# Side-chain replacements in a nanobody against a PTS EIIB type-3 domain

The binder covers a mostly helical surface of its target, a PTS EIIB type-3 domain-containing protein from Bacillota. A loop and helix near the target's N-terminus form one part of this surface, and a short helix from later in the chain forms another.

Target sequence: MAQLKIALFCSGGMSSSLAGANMQKVFDKEGKDVQVDAYDLGMVDEVGDEVDVIMLAPQISWDYDAVKKSFPDKKVIKLTMQEFGSMSGQVLIDRLTKEGIEYE

Starting nanobody (VHH): EVQLLESGGGEVQPGGSLRLSCAASGFTVGKSVMSWYRQAPGKQREWVSTILEDGSIVYAESVKGRFTISRDNAKNTLYLQMSSLRAEDTAVYYCATMDLLSGGRYAEAKEYWGQGTLVTVKP

This is the structural model for those sequences.
């Protein structure tokens, strides 16, 4: 099975990188074949088609509906401030489970 | 190297207030993601609040409206103003930051924690 690819988009560099790294750390520890990368919001048009899941940080002014319209075949998740602000990889992964996203 | 030192803990009555401080060295608080956590006896460490590098602030639901996180970049210090304290707020409080150990997909975040400061809310 192909690796699950997740792109996390944020307007802040450090916080998005830490959130993504913490997700990756949990996936790696559990032996899951998932790749998480963090990007600046300006990269969404270049990256969105190359990933399976688009996660949007809560500070982004973008409307969830606009991103979903641009990438109708992708799972688009807008994180709550509670989910993102904890910097917990497990909290972010639990959100994937709530959205019905499967990974191996 | 990176060091974090919490202070300001003590005993208070229910409904009381305390201000915790976290003096940092070895990195710049104002350019970092800074968090408060707490651990009650016999329980797992619980996230309390985070201030992001851009100044955005988030709280755990259990403390929202009662606790205020802030920072003083000139003093390189993180604060937690606690008010309306309850018995369930009794815990050792830790400040924390994380730093990336290397670039790329497989970078690990290195966690840095203080020694903790005890807050006791008496019945």
């Amino acid at each position: 099975m192909a690796q699950l690819k997740i792109a996390l988009f944020c307007s802040g560099g450090m916080s998005s990188s830490l959130a993504g790294a913490n997700m990756q750390k949990v996936f790696d520890k559990e032996g899951k074949d998932v790749q998480v990368d963090a990007y600046d919001l300006g990269m969404v048009d270049e990256v969105g088609d190359e990933v399976d899941v688009i996660m949007l940080a809560p500070q982004i002014s973008w409307d969830y509906d606009a991103v979903k319209k641009s990438f109708p075949d992708k799972k688009v998740i807008k994180l709550t401030m509670q989910e993102f602000g904890s910097m917990s990889g497990q909290v972010l992964i639990d959100r994937l489970t709530k959205e019905g996203i499967e990974y191996e | 190297e990176v060091q974090l030192l919490e202070s300001g803990g003590g005993e208070v009555q229910p409904g009381g207030s305390l201000r915790l401080s976290c003096a940092a060295s070895g990195f710049t608080v104002g350019k970092s993601v800074m968090s408060w956590y707490r651990q009650a006896p016999g329980k797992q460490r619980e996230w309390v609040s985070t201030i992001l590098e851009d100044g955005s602030i988030v709280y755990a639901e259990s403390v929202k409206g009662r606790f205020t996180i802030s920072r003083d970049n000139a003093k390189n210090t993180l604060y937690l103003q606690m008010s309306s304290l309850r018995a369930e707020d009794t815990a050792v409080y830790y400040c924390a930051t994380m730093d990336l150990l290397s670039g790329g997909r497989y970078a690990e975040a290195k966690e840095y924690w203080g020694q903790g400061t005890l807050v006791t809310v008496k019945p």

All structures and effects on binding described here are computed predictions, not laboratory measurements. Numbering is sequential along each chain and follows no antibody scheme. Each mutant is made from, and compared with, the best design so far, called the template.

## Y to S at position 59

Binder Y59, in CDR2, hydrogen bonds to target Q82 through its backbone. Following replacement with S, the modelled complex is about equally stable, and the template keeps Y59. Serine makes the same backbone bond, which probably explains why the ring is dispensable.

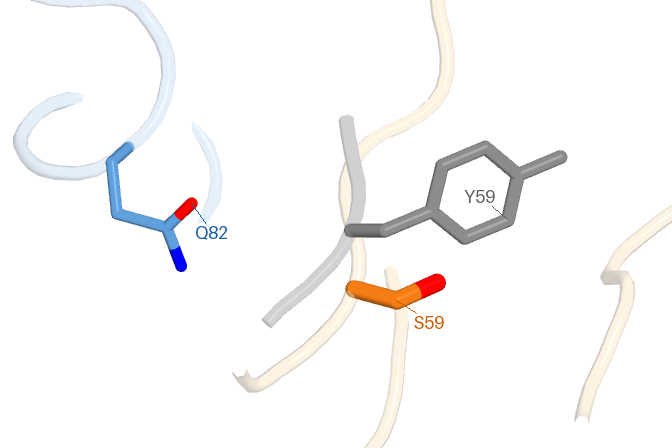
Y to S at position 59 beside target Q82, with the old side chain gray, the new one orange and target residues blue. Throughout, dashed lines are the polar contacts of just the one model drawn; the text counts only contacts that most of the models share.

## L to F at position 100

In CDR3, L100 rests against target L18. With F in its place, predicted binding goes down sharply, so L100 stays. The mutant cannot be placed reliably on the target, and the rigid ring may be too bulky to lie against this helix.

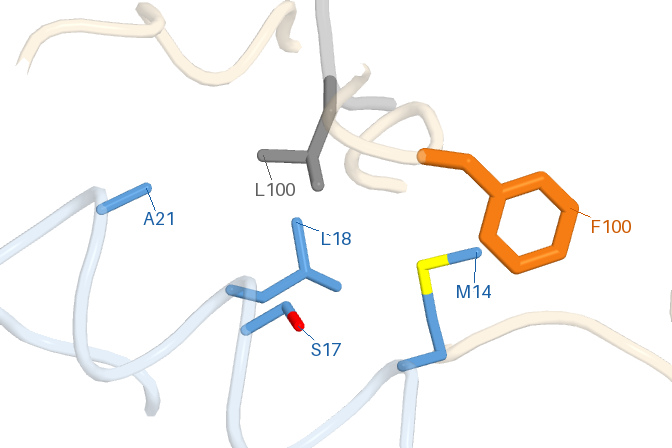
L to F at position 100, overlaid on the template's pose, with target M14, S17, L18 and A21.

## E to W at position 108

E108 of CDR3 only grazes target K25. When W is introduced, the predicted complex is essentially no different, and the template is unchanged. Tryptophan finds no lasting contact, suggesting that this position lies outside the core interface.

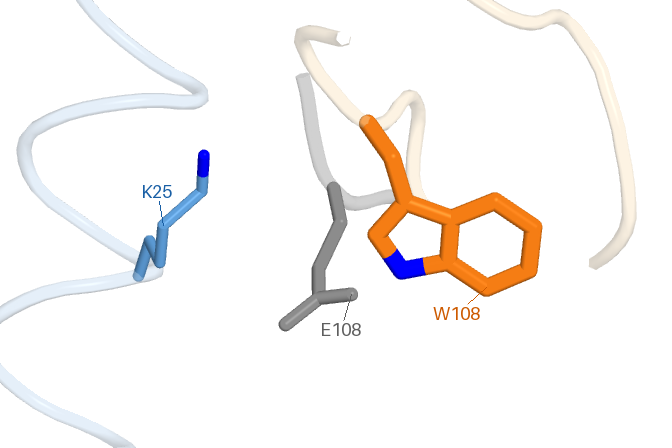
E to W at position 108, with target K25.

## Y to H at position 106

Y106, also in CDR3, has no consistent contact with the target. Computed scoring places the H mutant above the template, and it becomes the new template. H106 brushes target Q24 and Q35, though such light contacts do not really explain the gain.

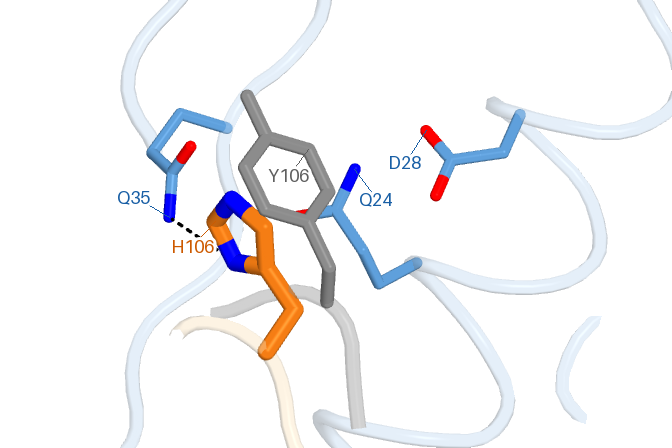
Y to H at position 106, with target Q24, D28 and Q35.

## V to N at position 58

V58 in CDR2 sits against target M81, Q82 and G85. Compared with the template, the binder carrying N shows a large loss of predicted affinity and is set aside. No dependable binding pose emerges. Burying a polar amide against this helix is probably costly.

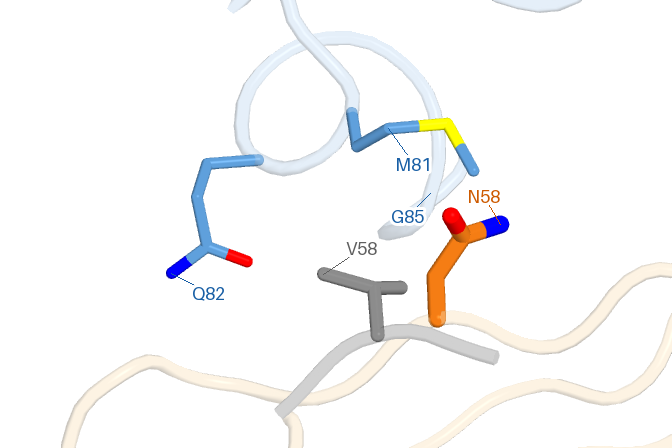
V to N at position 58, with target M81, Q82 and G85.

## V to H at position 58

Histidine now replaces the same valine, next to target M81, Q82 and G85. Following this replacement, the modelled complex is far less stable, and the template is unchanged. The mutant's placement is uncertain, but a large polar ring plausibly lacks room so close to the helix.

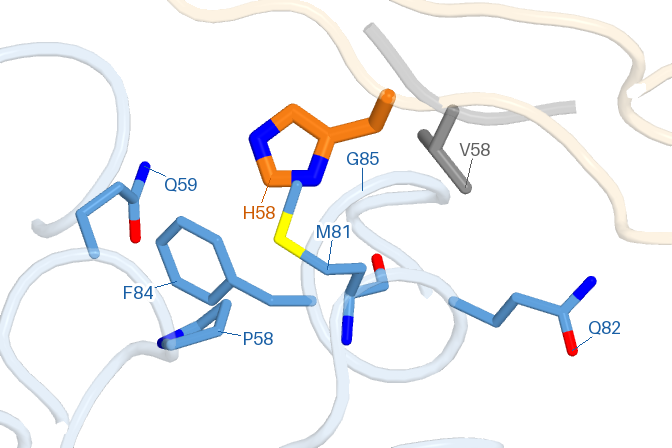
V to H at position 58, with target residues including M81, Q82, F84 and G85.

## T to I at position 50

T50 of CDR2 lies against target G85 and hydrogen bonds to its backbone. With I here, predicted binding falls steeply, so T50 is retained. There is no reliable pose to inspect. Isoleucine is branched like threonine but larger and without a hydroxyl, so it likely loses the bond and crowds the glycine.

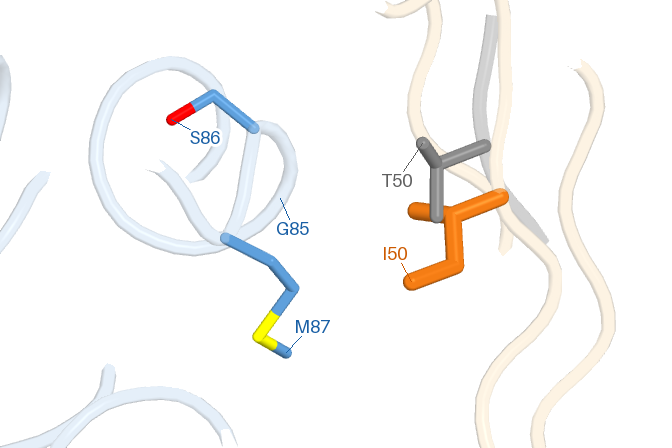
T to I at position 50, with target G85, S86 and M87.

## E to I at position 53

E53 in CDR2 contacts target G13, M14 and S15, hydrogen bonding to the backbone of the last two and to the S15 side chain. When I is introduced, the predicted complex is much weaker, and E53 stays. The mutant has no trustworthy pose. Target M14 and S15 begin a helix, where exposed backbone NH groups suit a carboxylate, and a hydrocarbon presumably cannot substitute.

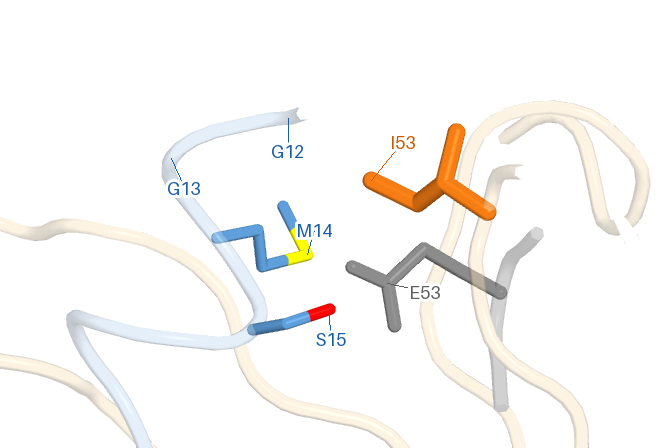
E to I at position 53, with target G12, G13, M14 and S15.

## D to N at position 54

The binder's neighbouring D54 lightly touches target Q59. Computed scoring puts the N mutant below the template, which keeps D54. N54 skims target S11 and Q59, and binder framework residue W47 gains contact with target Q82. These contacts do not account for the loss, though the negative charge may matter.

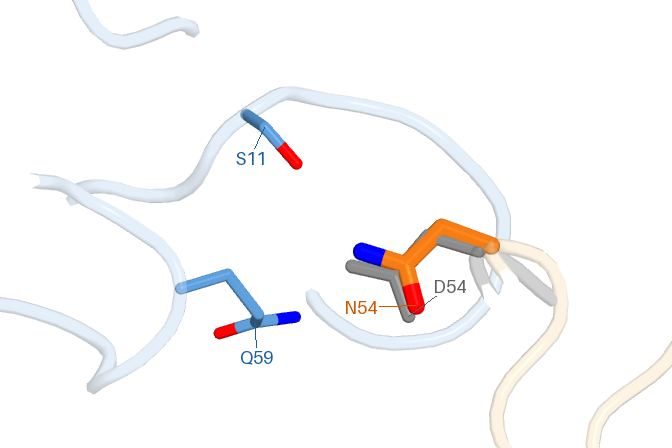
D to N at position 54, with target S11 and Q59.

## E to L at position 53

Leucine replaces the glutamate that contacts target G13 and hydrogen bonds to M14 and S15. Relative to the template, this binder shows a large drop in expected affinity and is not carried forward. Its pose is unresolved. Leucine branches differently from isoleucine yet fares similarly, pointing to the missing carboxylate more than to shape.

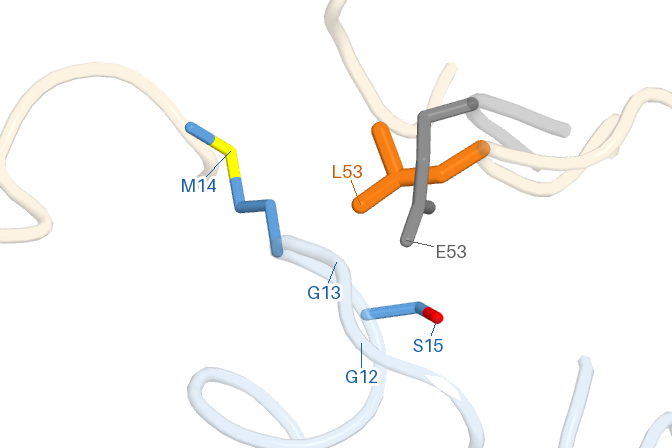
E to L at position 53, overlaid on the template's pose, with target G12, G13, M14 and S15.

## A to V at position 109

A109 in CDR3 makes only glancing contact with target L18, A21, N22 and K25. Following replacement with V, the modelled complex is more stable, and this mutant becomes the template, with H106 retained. V109 packs against target L18, probably extending the hydrophobic cluster that binder V33, M98 and L100 form around it.

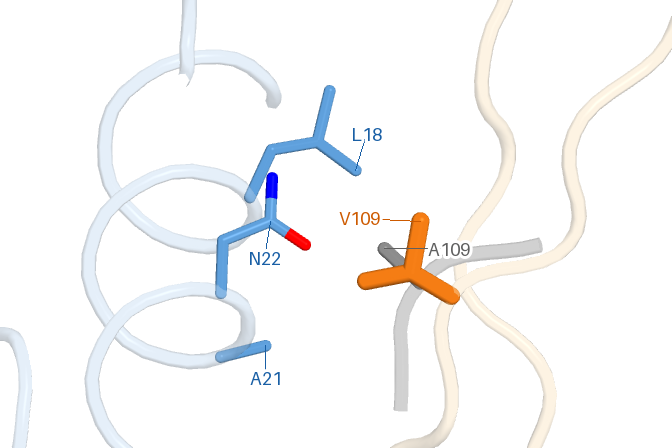
A to V at position 109, with target L18, A21 and N22.

## V to A at position 58

Binder V58 still lies against target M81, Q82 and G85. With A here, predicted binding goes up, and A58 joins H106 and V109 in the template. Alanine keeps only the M81 contact, while binder W47 gains packing against target Q82 and G85. The smaller side chain may let this helix settle closer to the tryptophan.

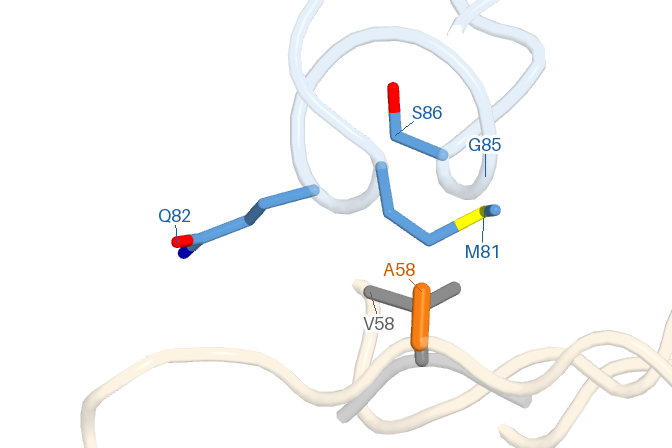
V to A at position 58, with target M81, Q82, G85 and S86.

## E to R at position 53

In this template, E53 retains its contact with target G13 and its hydrogen bonds to M14 and S15. When R is introduced, the predicted complex is far weaker, so E53 remains.

R53 touches M14 but makes none of those bonds. Binder V33 and L52 lose contact with target S15, and binder D54 loses a hydrogen bond to target Q59. A new salt bridge from binder R105 to target D33 does not compensate. A long, positive side chain probably suits the helix start poorly and displaces its neighbours.

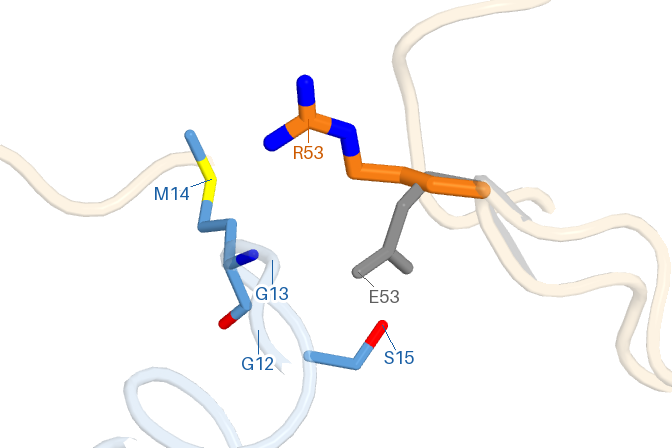
E to R at position 53, with target G12, G13, M14 and S15.

## L to N at position 100

Binder L100 now leans on both S17 and L18 of the target. Computed scoring ranks the N mutant below the template, and it is dropped. N100 hydrogen bonds to S17 but gives up L18, suggesting that the polar bond is worth less than the hydrophobic packing.

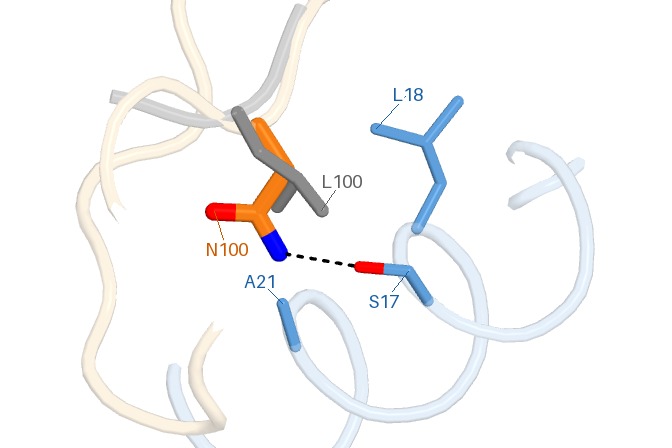
L to N at position 100, with target S17, L18 and A21.

## L to R at position 100

Arginine replaces the same leucine, beside target S17 and L18. In comparison to the template, this binder shows a loss of predicted affinity, so L100 is kept. R100 lies along S17 and hydrogen bonds to both its backbone and its side chain. It too leaves L18, which appears to be the more valuable partner.

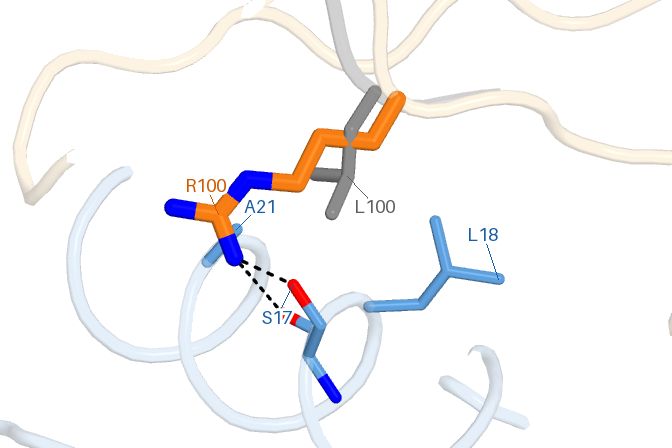
L to R at position 100, with target S17, L18 and A21.

## V to E at position 109

Binder V109 rests on target L18. Following replacement with E, the modelled complex is much less stable, and the template keeps V109. Glutamate trades the L18 contact for a salt bridge with target K25, and binder M98 loses touch with target M87. The ion pair probably cannot repay the disruption to the hydrophobic cluster.

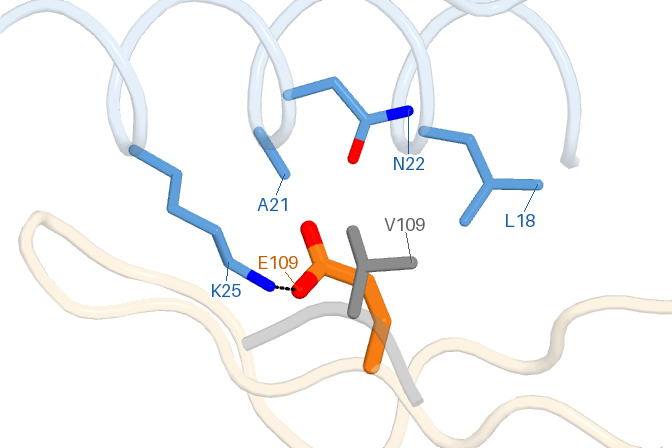
V to E at position 109, with target L18, A21, N22 and K25.

## M to L at position 98

M98 in CDR3 spans target L18 and M87. With L here, predicted binding goes down, and M98 stays. Leucine touches the same residues, so the contacts leave the loss unexplained. The flexible, unbranched methionine may simply fit better.

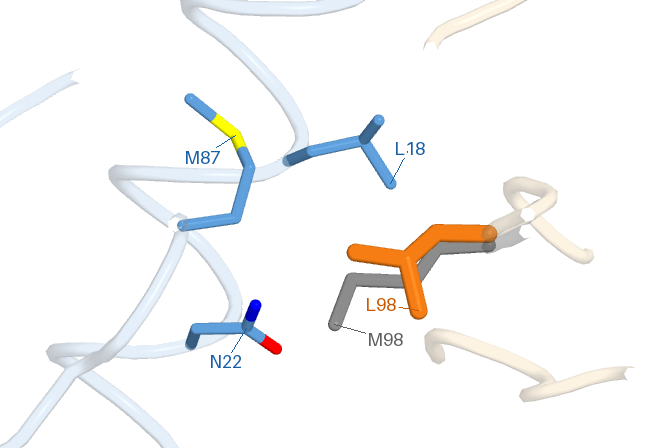
M to L at position 98, with target L18, N22 and M87.

## A to I at position 58

Binder A58 contacts target M81. When I is introduced, the predicted complex is much weaker, so A58 is retained. I58 reaches target M81 and G85, and binder V109 picks up target A21. However, binder W47 and T50 lose their packing against target Q82 and G85 respectively, and binder D54 loses its bond to target Q59. The added bulk seems to wedge the surfaces apart, consistent with the N and H mutants here.

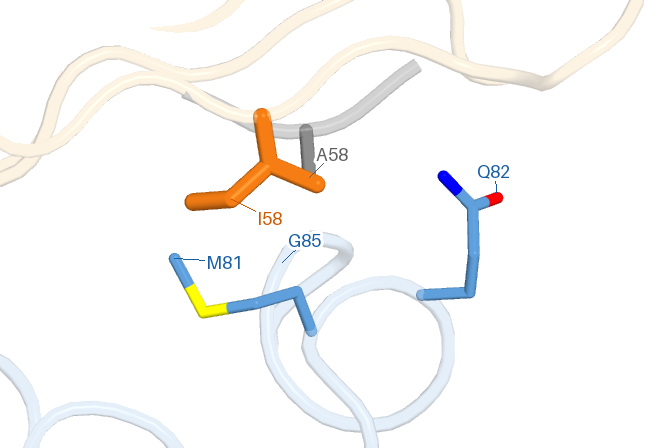
A to I at position 58, with target M81, Q82 and G85.

## The combined replacements at positions 58, 106 and 109

The best design of the series carries V to A at position 58, Y to H at position 106 and A to V at position 109. Its predicted binding is far better than that of the start, and its interface is modelled with confidence.

Final sequence: EVQLLESGGGEVQPGGSLRLSCAASGFTVGKSVMSWYRQAPGKQREWVSTILEDGSIAYAESVKGRFTISRDNAKNTLYLQMSSLRAEDTAVYYCATMDLLSGGRHAEVKEYWGQGTLVTVKP

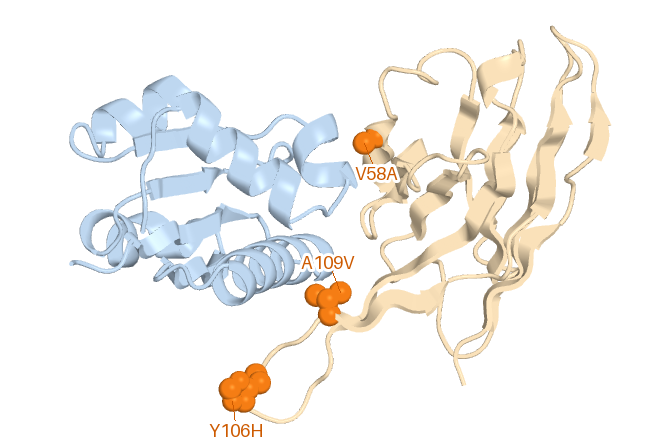
The whole final complex, with the target pale blue, the binder pale orange and the replaced side chains A58, H106 and V109 as orange spheres.

## What this target wants from a binder

At the helix start formed by target M14 and S15, the predictions favor glutamate at binder position 53, with V33 and L52 packed beside S15. Hydrophobic or positive replacements of E53 are heavily penalized. Aspartate is preferred to asparagine at position 54, facing target Q59.

Along the target helix from M81 to S86, they favor a close approach with small side chains. Threonine at binder position 50 bonds to the backbone of target G85, and alanine at position 58 appears to leave W47 room to pack. Larger residues at either position are best avoided.

Around target L18, they favor moderately sized hydrophobic side chains on the binder: M98, L100 and V109. Phenylalanine at position 100 fares poorly, as does exchanging L18 packing for a hydrogen bond or salt bridge. At the edges, binder positions 59 and 108 tolerate the replacements tried, and histidine is favored over tyrosine at position 106 for reasons the contacts leave open.